Designing a minibinder against a DUF1798 family protein

The target, a DUF1798 family protein: MLQQCIESLMNDIIRIEHYFKASKDGQQFNFVMDIQPFTEKVDKHLSMLENYKVQVISLPLMNEKKYQLMIAHIKDLSVSCFFSKTSKKVFIDQFKAVKHELHYLNRMINT

The starting binder, 94 residues long: GVEFDKEEILAIEDKDEAIQKLTEIKKEIRGEYEMIKEFGAEEEDKQEFIEDVEEYIDIVAQLVKKAADEQAVAEVRKLLKLNGSALRIVKDLR

Predicted structure:
Amino acid sequence: MLQQCIESLMNDIIRIEHYFKASKDGQQFNFVMDIQPFTEKVDKHLSMLENYKVQVISLPLMNEKKYQLMIAHIKDLSVSCFFSKTSKKVFIDQFKAVKHELHYLNRMINT
Amino acid sequence: GVEFDKEEILAIEDKDEAIQKLTEIKKEIRGEYEMIKEFGAEEEDKQEFIEDVEEYIDIVAQLVKKAADEQAVAEVRKLLKLNGSALRIVKDLR
């Protein structure tokens, strides 16, 4: 269901924020054990959301461009959150945009 | 087996060229894996193939670290997908 896809992605961005804070605090992440399985999980959730793309872009404040941008930001964040060299400004800007879009989608499908 | 030169691949400066080379090697790995699954292989030959795939995984891991240090996120994602495919092959054959 679309609601489950949105909830899964909202949980993913919670994990993304956690990883970003941990990486800035000096935590090292293993590519095989930590990074790879997380990025694969996020990609799976994005592929499931794709099944509902027509429904999502039909919402009043959505369109194809905003949809593709949200997907791109989630993909970028899912990797950049693990690296301490990631710009805090760039990360926070992308994270807030994604969070805003996911909360909008969540409100619209629950009404 | 699958032949590739670790030092040659790690020396490639252009990330797109390196990823293209690794994509070609992945196709060869996939082909050998499918032959092993269909026709079987002696344990010695299977172990040699696993070691080749593990060397591939090590090369990809080194390139992931390099791409991450340069903040080339799109390249990191491409390399992780190549690595995921190779990891599943090793897991299946062990």

The site spans two stretches of the target. One offers hydrophobic Phe31 and Val32 in a loop, then Gln36, Thr39, Glu40 and Asp43 along a helix. The other runs from helical Lys75, Asp76, Ser78 and Val79 into a loop bearing Phe83 and Lys85. The binder meets them with its third and fourth helices and the connecting loop.

Every structure and binding outcome here comes from computation, with no measurement behind it. Each variant is built on the current lead, the best design so far, and compared with it. Below, residues belong to the binder unless identified as the target's.

Q: Leu87, on the fourth helix, rests against target Val32. What does L87F do?

A: It is predicted to destabilize the complex, and no reliable binding arrangement emerges. The rigid aromatic ring may fit this spot less well than leucine does.

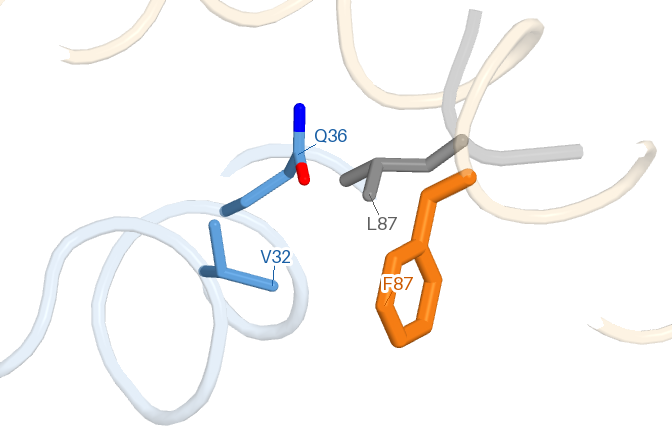
L87F beside target Val32 and Gln36, with the old side chain gray, the new one orange and target residues blue. Each close-up shows one of several predicted models, with close polar atoms joined by dashes; a bond that most other predictions lack is treated as absent in the text.

Q: Leu80, on the same helix, touches target Gln36 and Thr39, and its backbone hydrogen-bonds to that glutamine. How does L80A fare?

A: This variant is predicted to destabilize the complex and cannot be placed with confidence. Alanine keeps the backbone but little else, so lost side-chain packing is the likely cause.

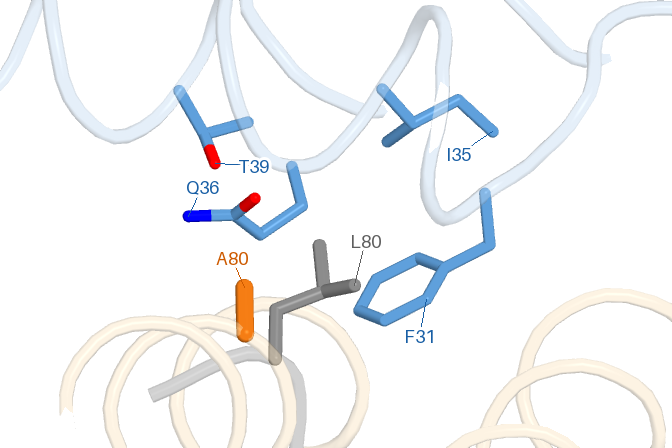
L80A among target Phe31, Ile35, Gln36 and Thr39.

Q: Val64, on the third helix, lies against target Phe31. What follows from V64A?

A: The mutation is predicted to stabilize the complex, and the variant becomes the current lead. Ala64 still touches target Phe31, as Ala61, Leu80 and Asn83 now do. A smaller side chain may let the ring settle closer, and alanine also suits a helix better than valine.

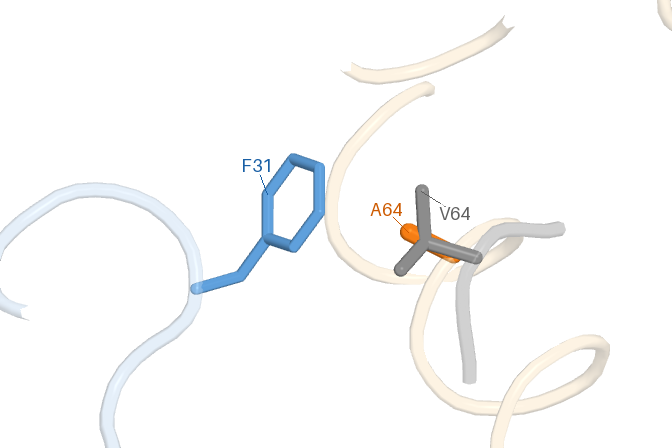
V64A next to target Phe31.

Q: Ala61 touches target Phe31, loop residue Gln71 hydrogen-bonds to the backbone of target Lys85, and Leu80 meets target Phe31, Gln36 and Thr39. What about A61M+Q71E+L80F?

A: The prediction is a strongly destabilized complex, with no dependable structure to inspect. Two enlarged side chains may crowd target Phe31, but no single mutation can be blamed.

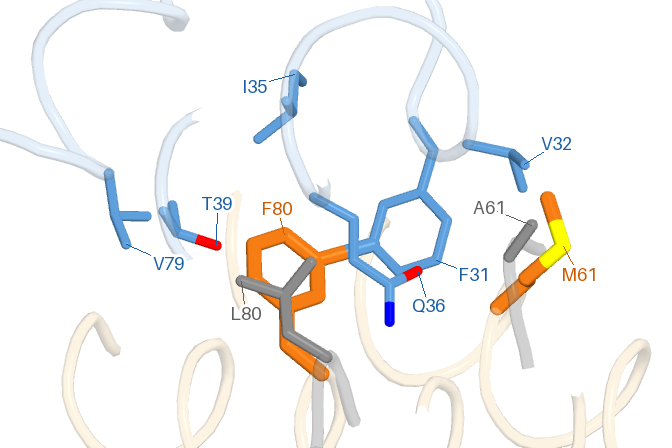
L80F and A61M near target Phe31, Val32, Gln36 and Thr39.

Q: Val73, on the fourth helix, contacts target Asp76 and Val79, while Ala61 and Leu80 share target Phe31. How does A61K+V73L+L80I compare?

A: It is predicted to destabilize the complex. Lys61 adds a contact with target Val32, Leu73 exchanges target Val79 for target Ser80, and Ile80 keeps leucine's partners. Asn83 shifts its packing from target Phe31 to target Gln36. The same surface seems to be covered with a poorer fit.

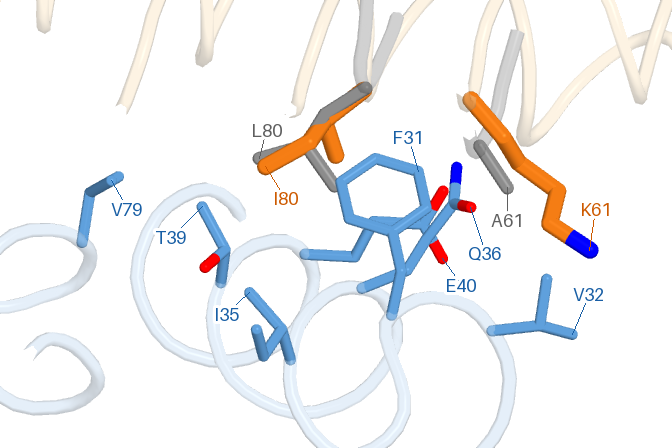
L80I and A61K with target Phe31, Val32, Gln36 and Thr39.

Q: Val60 has no lasting target contact, Ala64 touches target Phe31, and Val73 touches target Asp76 and Val79. What does V60S+A64L+V73M bring?

A: Together they are predicted to destabilize the complex. Ser60 makes no steady contact, Leu64 keeps its partner, and Met73 meets target Val79, Ser80 and Phe83. Leu80 gains target Ile35 but loses its backbone hydrogen bond. Ala61 and Asn83 both leave target Phe31, perhaps because bulk at position 64 holds the ring away.

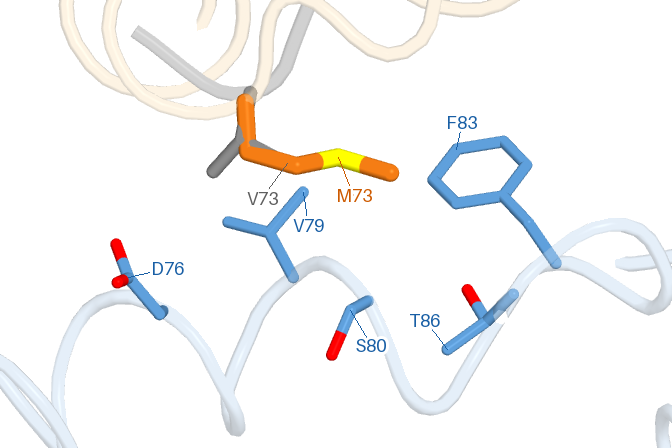
V73M beside target Asp76, Val79, Ser80 and Phe83.

Q: Arg88, on the fourth helix, forms a salt bridge with target Glu40. Gln71 engages target Lys85, and Leu80 contacts target Phe31, Gln36 and Thr39. What happens with Q71K+L80I+R88L?

A: The variant is predicted to destabilize the complex. Lys71 and Ile80 preserve the old contacts, but Leu88 cannot form the salt bridge. Asn83 also loses target Phe31, and Leu87 loses target Gln36. Isoleucine branches close to the backbone and might disturb its neighbors' packing, though its effect is not isolated.

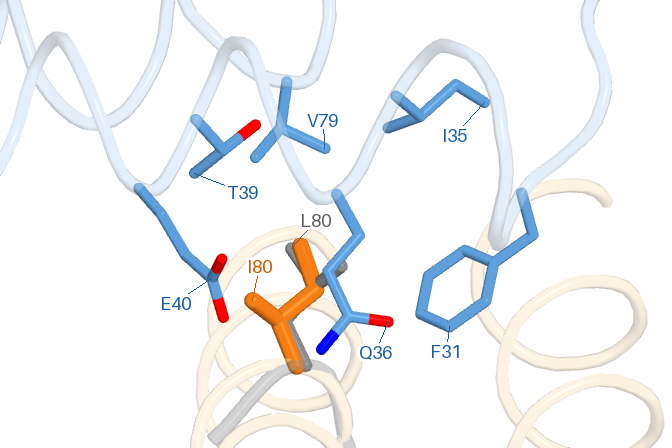
L80I among target Phe31, Ile35, Gln36 and Thr39.

Q: Ala68, on the third helix, touches target Phe83. On the fourth, Leu79 has no regular target partner, while Arg77 pairs with target Asp43, hydrogen-bonds to target Ser78 and the backbone of target Lys75, and lies along target Val79. What does A68E+R77A+L79I do?

A: It is predicted to destabilize the complex severely, leaving the binder's placement uncertain. Removing the arginine's polar network is a plausible cause, although the three mutations are not separated here.

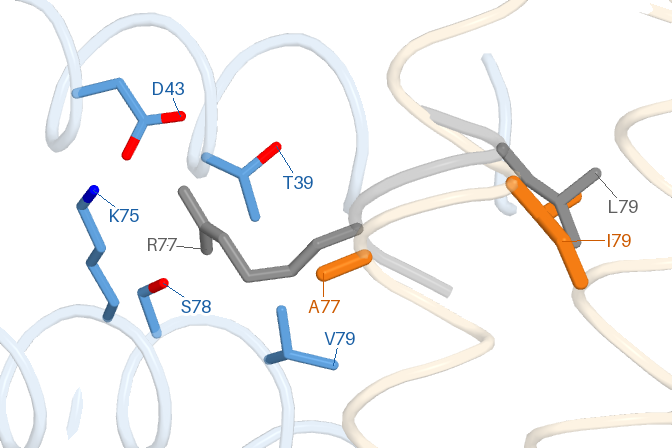
R77A and L79I, overlaid on the current lead's pose, near target Asp43, Lys75, Ser78 and Val79.

Q: Leu87 sits against target Val32 and Gln36. What is the effect of L87M?

A: The swap is predicted to destabilize the complex. Met87 touches the same two residues, so the contacts do not explain the result.

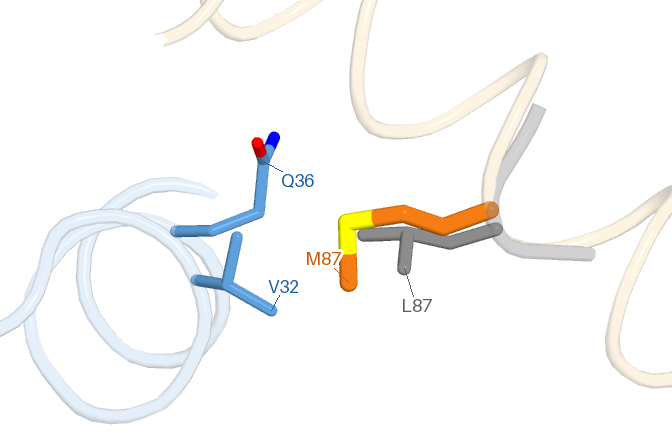
L87M beside target Val32 and Gln36.

Q: What if L87N puts a polar side chain where leucine meets target Val32 and Gln36?

A: Destabilization is predicted, and the binder shifts on the target. Asn87 only grazes target Glu40. Gln71 gains a hydrogen bond to target Ser84, and Val73 moves from target Val79 to target Ser80 and Phe83. Ala61 loses target Phe31, and Arg77 loses its salt bridge. Nonpolar packing at position 87 may help keep the helix in place.

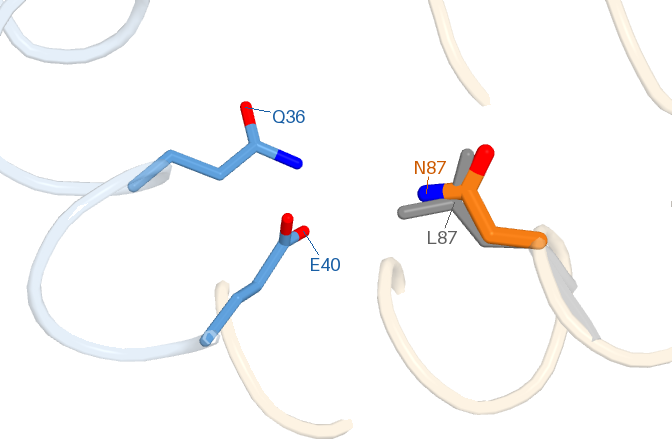
L87N near target Gln36 and Glu40, with the old binder overlaid on the new pose.

Q: Val73 touches target Asp76 and Val79, Arg77 pairs with target Asp43, and Asn83 touches target Phe31 and hydrogen-bonds to target Gln36. How does V73A+R77M+N83G fare?

A: It is predicted to destabilize the complex greatly, and no trustworthy arrangement is found. Methionine lacks arginine's charge and hydrogen-bond donors, alanine offers less surface, and glycine tends to loosen helices. Any of these could contribute.

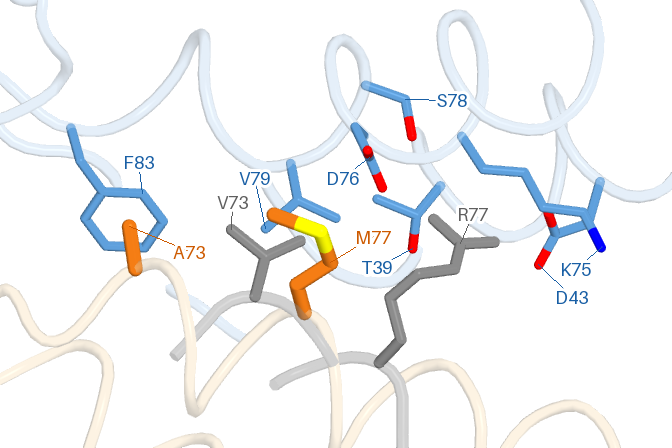
R77M and V73A near target Asp43, Lys75, Asp76 and Val79.

Q: Arg88 pairs its charge with target Glu40. What does R88H change?

A: Predicted stability stays about the same, and the current lead is kept. His88 makes no lasting target contact, which suggests that this salt bridge adds little, as is common for charge pairs exposed to water.

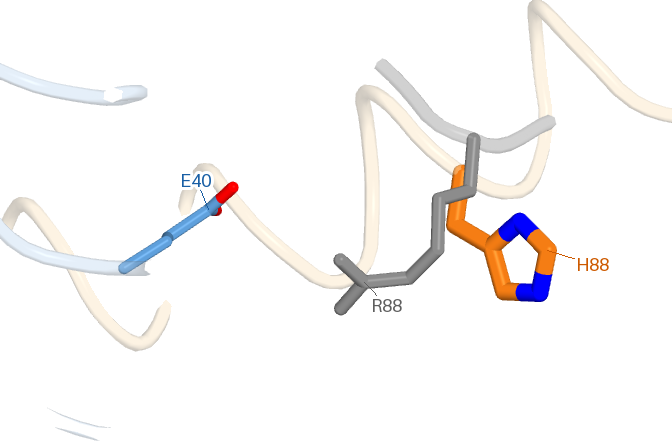
R88H with target Glu40.

Q: Ala68 rests against target Phe83. What does A68E do alone?

A: It is predicted to stabilize the complex and joins V64A in the current lead. Glu68 still touches target Phe83, and Val73 and Val76 now reach that ring too. The longer side chain may help enclose it, since no salt bridge appears. The earlier loss with A68E+R77A+L79I therefore probably involves the other two mutations.

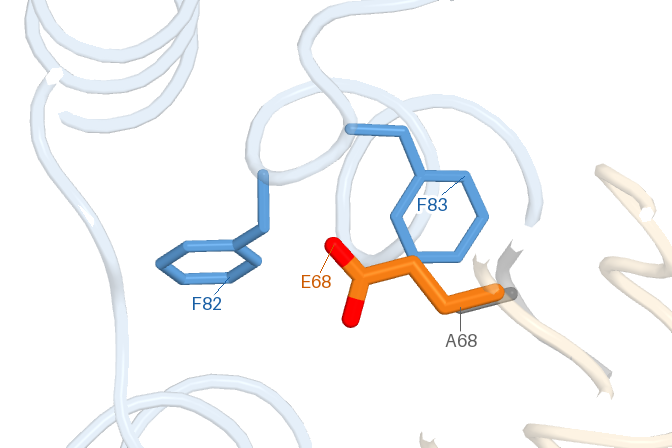
A68E beside target Phe82 and Phe83.

Q: In the current lead, Gln71 lies against target Lys85, Leu80 against target Phe31, Ile35, Gln36 and Thr39, and Leu87 against target Val32 and Gln36. What comes of Q71R+L80S+L87G?

A: A large destabilization is predicted. Arg71 reaches target Phe83 but brings positive charge close to target Lys85. Ser80 hydrogen-bonds to target Thr39 and the backbone of target Gln36 but loses target Ile35, while Gly87 has no steady partner. Val73 and Val76 leave target Phe83. The new polar bonds apparently cannot offset lost packing and possible repulsion.

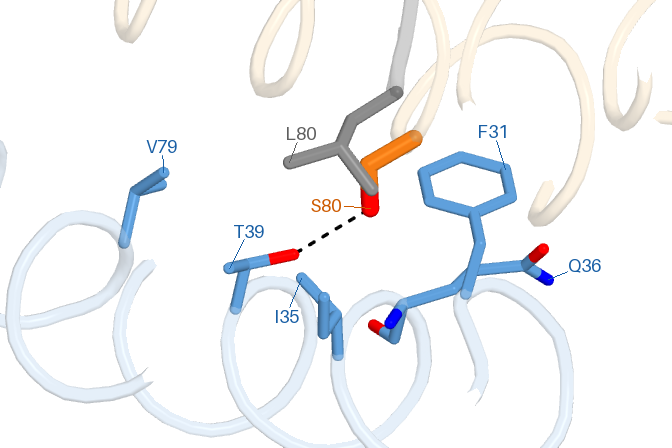
L80S among target Phe31, Ile35, Gln36 and Thr39.

Q: From the loop, Gln71 touches target Lys85. How does Q71L compare?

A: The modelled complex is about as stable as before, so the mutation is not adopted. Leu71 keeps target Lys85 and adds target Phe83, without evident benefit from the extra contact.

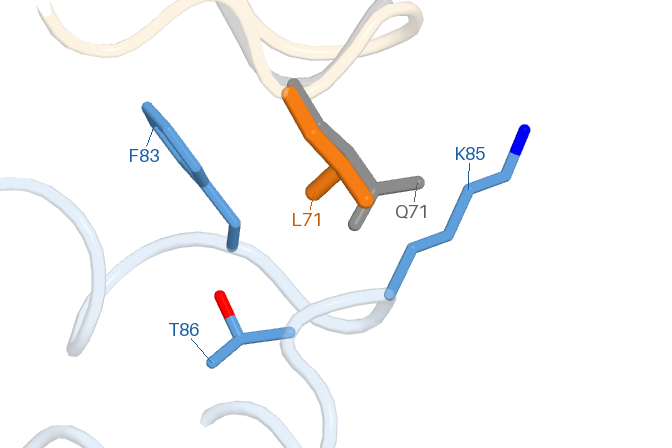
Q71L near target Phe83, Lys85 and Thr86.

Q: Leu80 nestles among target Phe31, Ile35, Gln36 and Thr39. What happens with L80Q?

A: This one mutation is predicted to destabilize the complex strongly. Gln80 keeps all those partners except target Ile35. Glu68 picks up that residue and Gln71 reaches target Phe83, but Ala61 loses target Phe31 and Val76 loses target Phe83. Burying a polar amide in place of leucine probably costs favorable interactions with water that the site cannot replace.

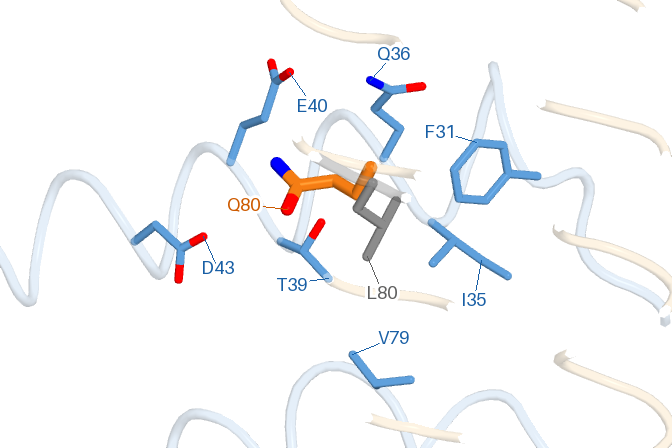
L80Q with target Phe31, Ile35, Gln36 and Thr39.

Q: Leu87 still meets target Val32 and Gln36. What does L87M do now that Glu68 is present?

A: It is again predicted to destabilize the complex. Met87 keeps both partners, Val60 gains target Phe31, and Asn83 packs against target Gln36. These added contacts leave the decline unexplained.

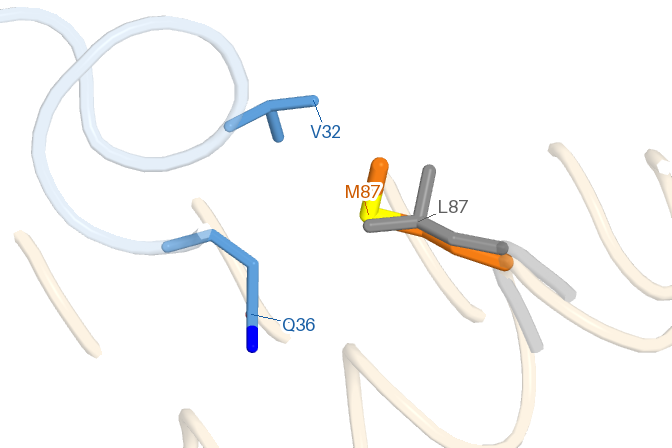
L87M against target Val32 and Gln36.

Q: Gln47, on the third helix, has no persistent contact with the target. What is the effect of Q47E?

A: Predicted stability is essentially unchanged, and the current lead stands. Glu47 also stays clear of the target, which is probably why its charge matters little here.

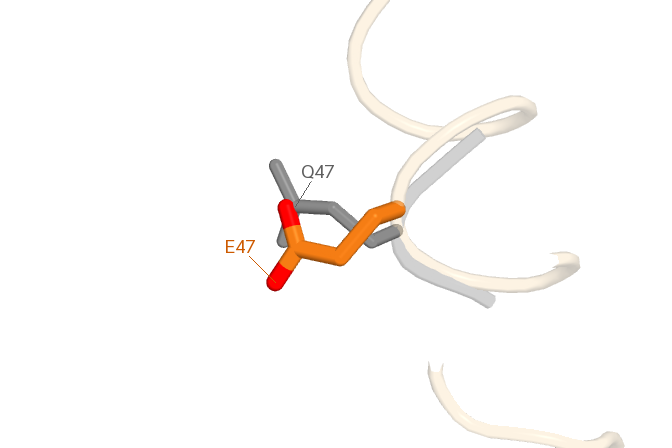
Q47E, with no target residue near enough to be drawn.

Q: Gln47 lies off the interface, Gln71 touches target Lys85, and Leu87 touches target Val32 and Gln36. What does Q47E+Q71L+L87M give?

A: The combination is predicted to stabilize the complex, and all three mutations enter the current lead. Glu47 remains out of contact, and Met87 keeps only target Gln36. The backbones of Leu71 and Glu68 hydrogen-bond to target Lys85, and Lys65 hydrogen-bonds to target Gln28. Val73 loses target Phe83, and Asn83 loses its bond to target Gln36. None of these mutations helps alone, so the gain may reflect a joint adjustment that allows the new hydrogen bonds.

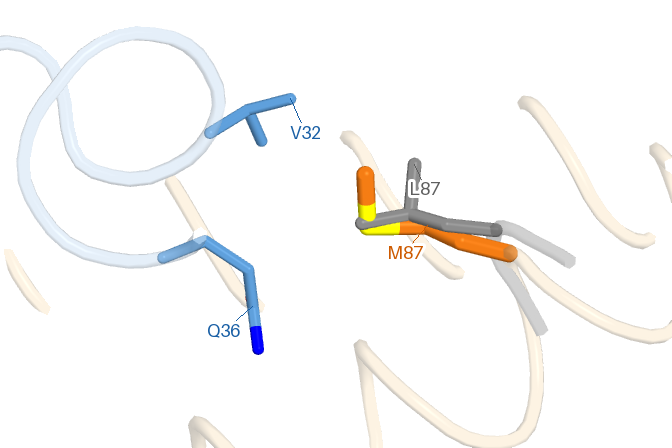
L87M near target Val32 and Gln36.

The best design overall carries Q47E+V64A+A68E+Q71L+L87M. It is predicted to form a far more stable complex than the starting binder, with a confidently modelled interface.

Its sequence: GVEFDKEEILAIEDKDEAIQKLTEIKKEIRGEYEMIKEFGAEEEDKEEFIEDVEEYIDIVAQLAKKAEDELAVAEVRKLLKLNGSAMRIVKDLR

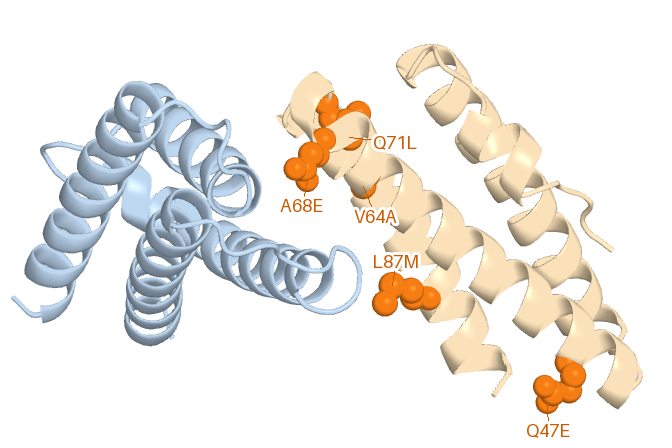
The whole final complex, with the target pale blue, the binder pale orange and side chains that differ from the start as orange spheres.

Against this target, the predictions favor a fourth helix anchored by Leu80 and, on less direct evidence, Arg77. Position 80 wants leucine against target Phe31, Ile35, Gln36 and Thr39. Alanine and glutamine each do worse there, as does every combination that replaces it. Position 77 appears to need a long, positive side chain that reaches target Asp43, Ser78 and the backbone of target Lys75, though it is only ever changed alongside other positions. Val73 and Val76 supply compact nonpolar cover for target Val79.

On the third helix, the predictions favor a small alanine at 64 beside target Phe31 and glutamate at 68 against target Phe83. Position 87 prefers a nonpolar, nonaromatic side chain: leucine, or methionine when Glu47 and Leu71 accompany it. Positions 47, 71 and 88 each tolerate the single substitution tried. The changes to avoid are shrinking position 80 or making it polar, stripping the arginine from 77, placing phenylalanine or asparagine at 87 and, more tentatively, adding bulk around target Phe31.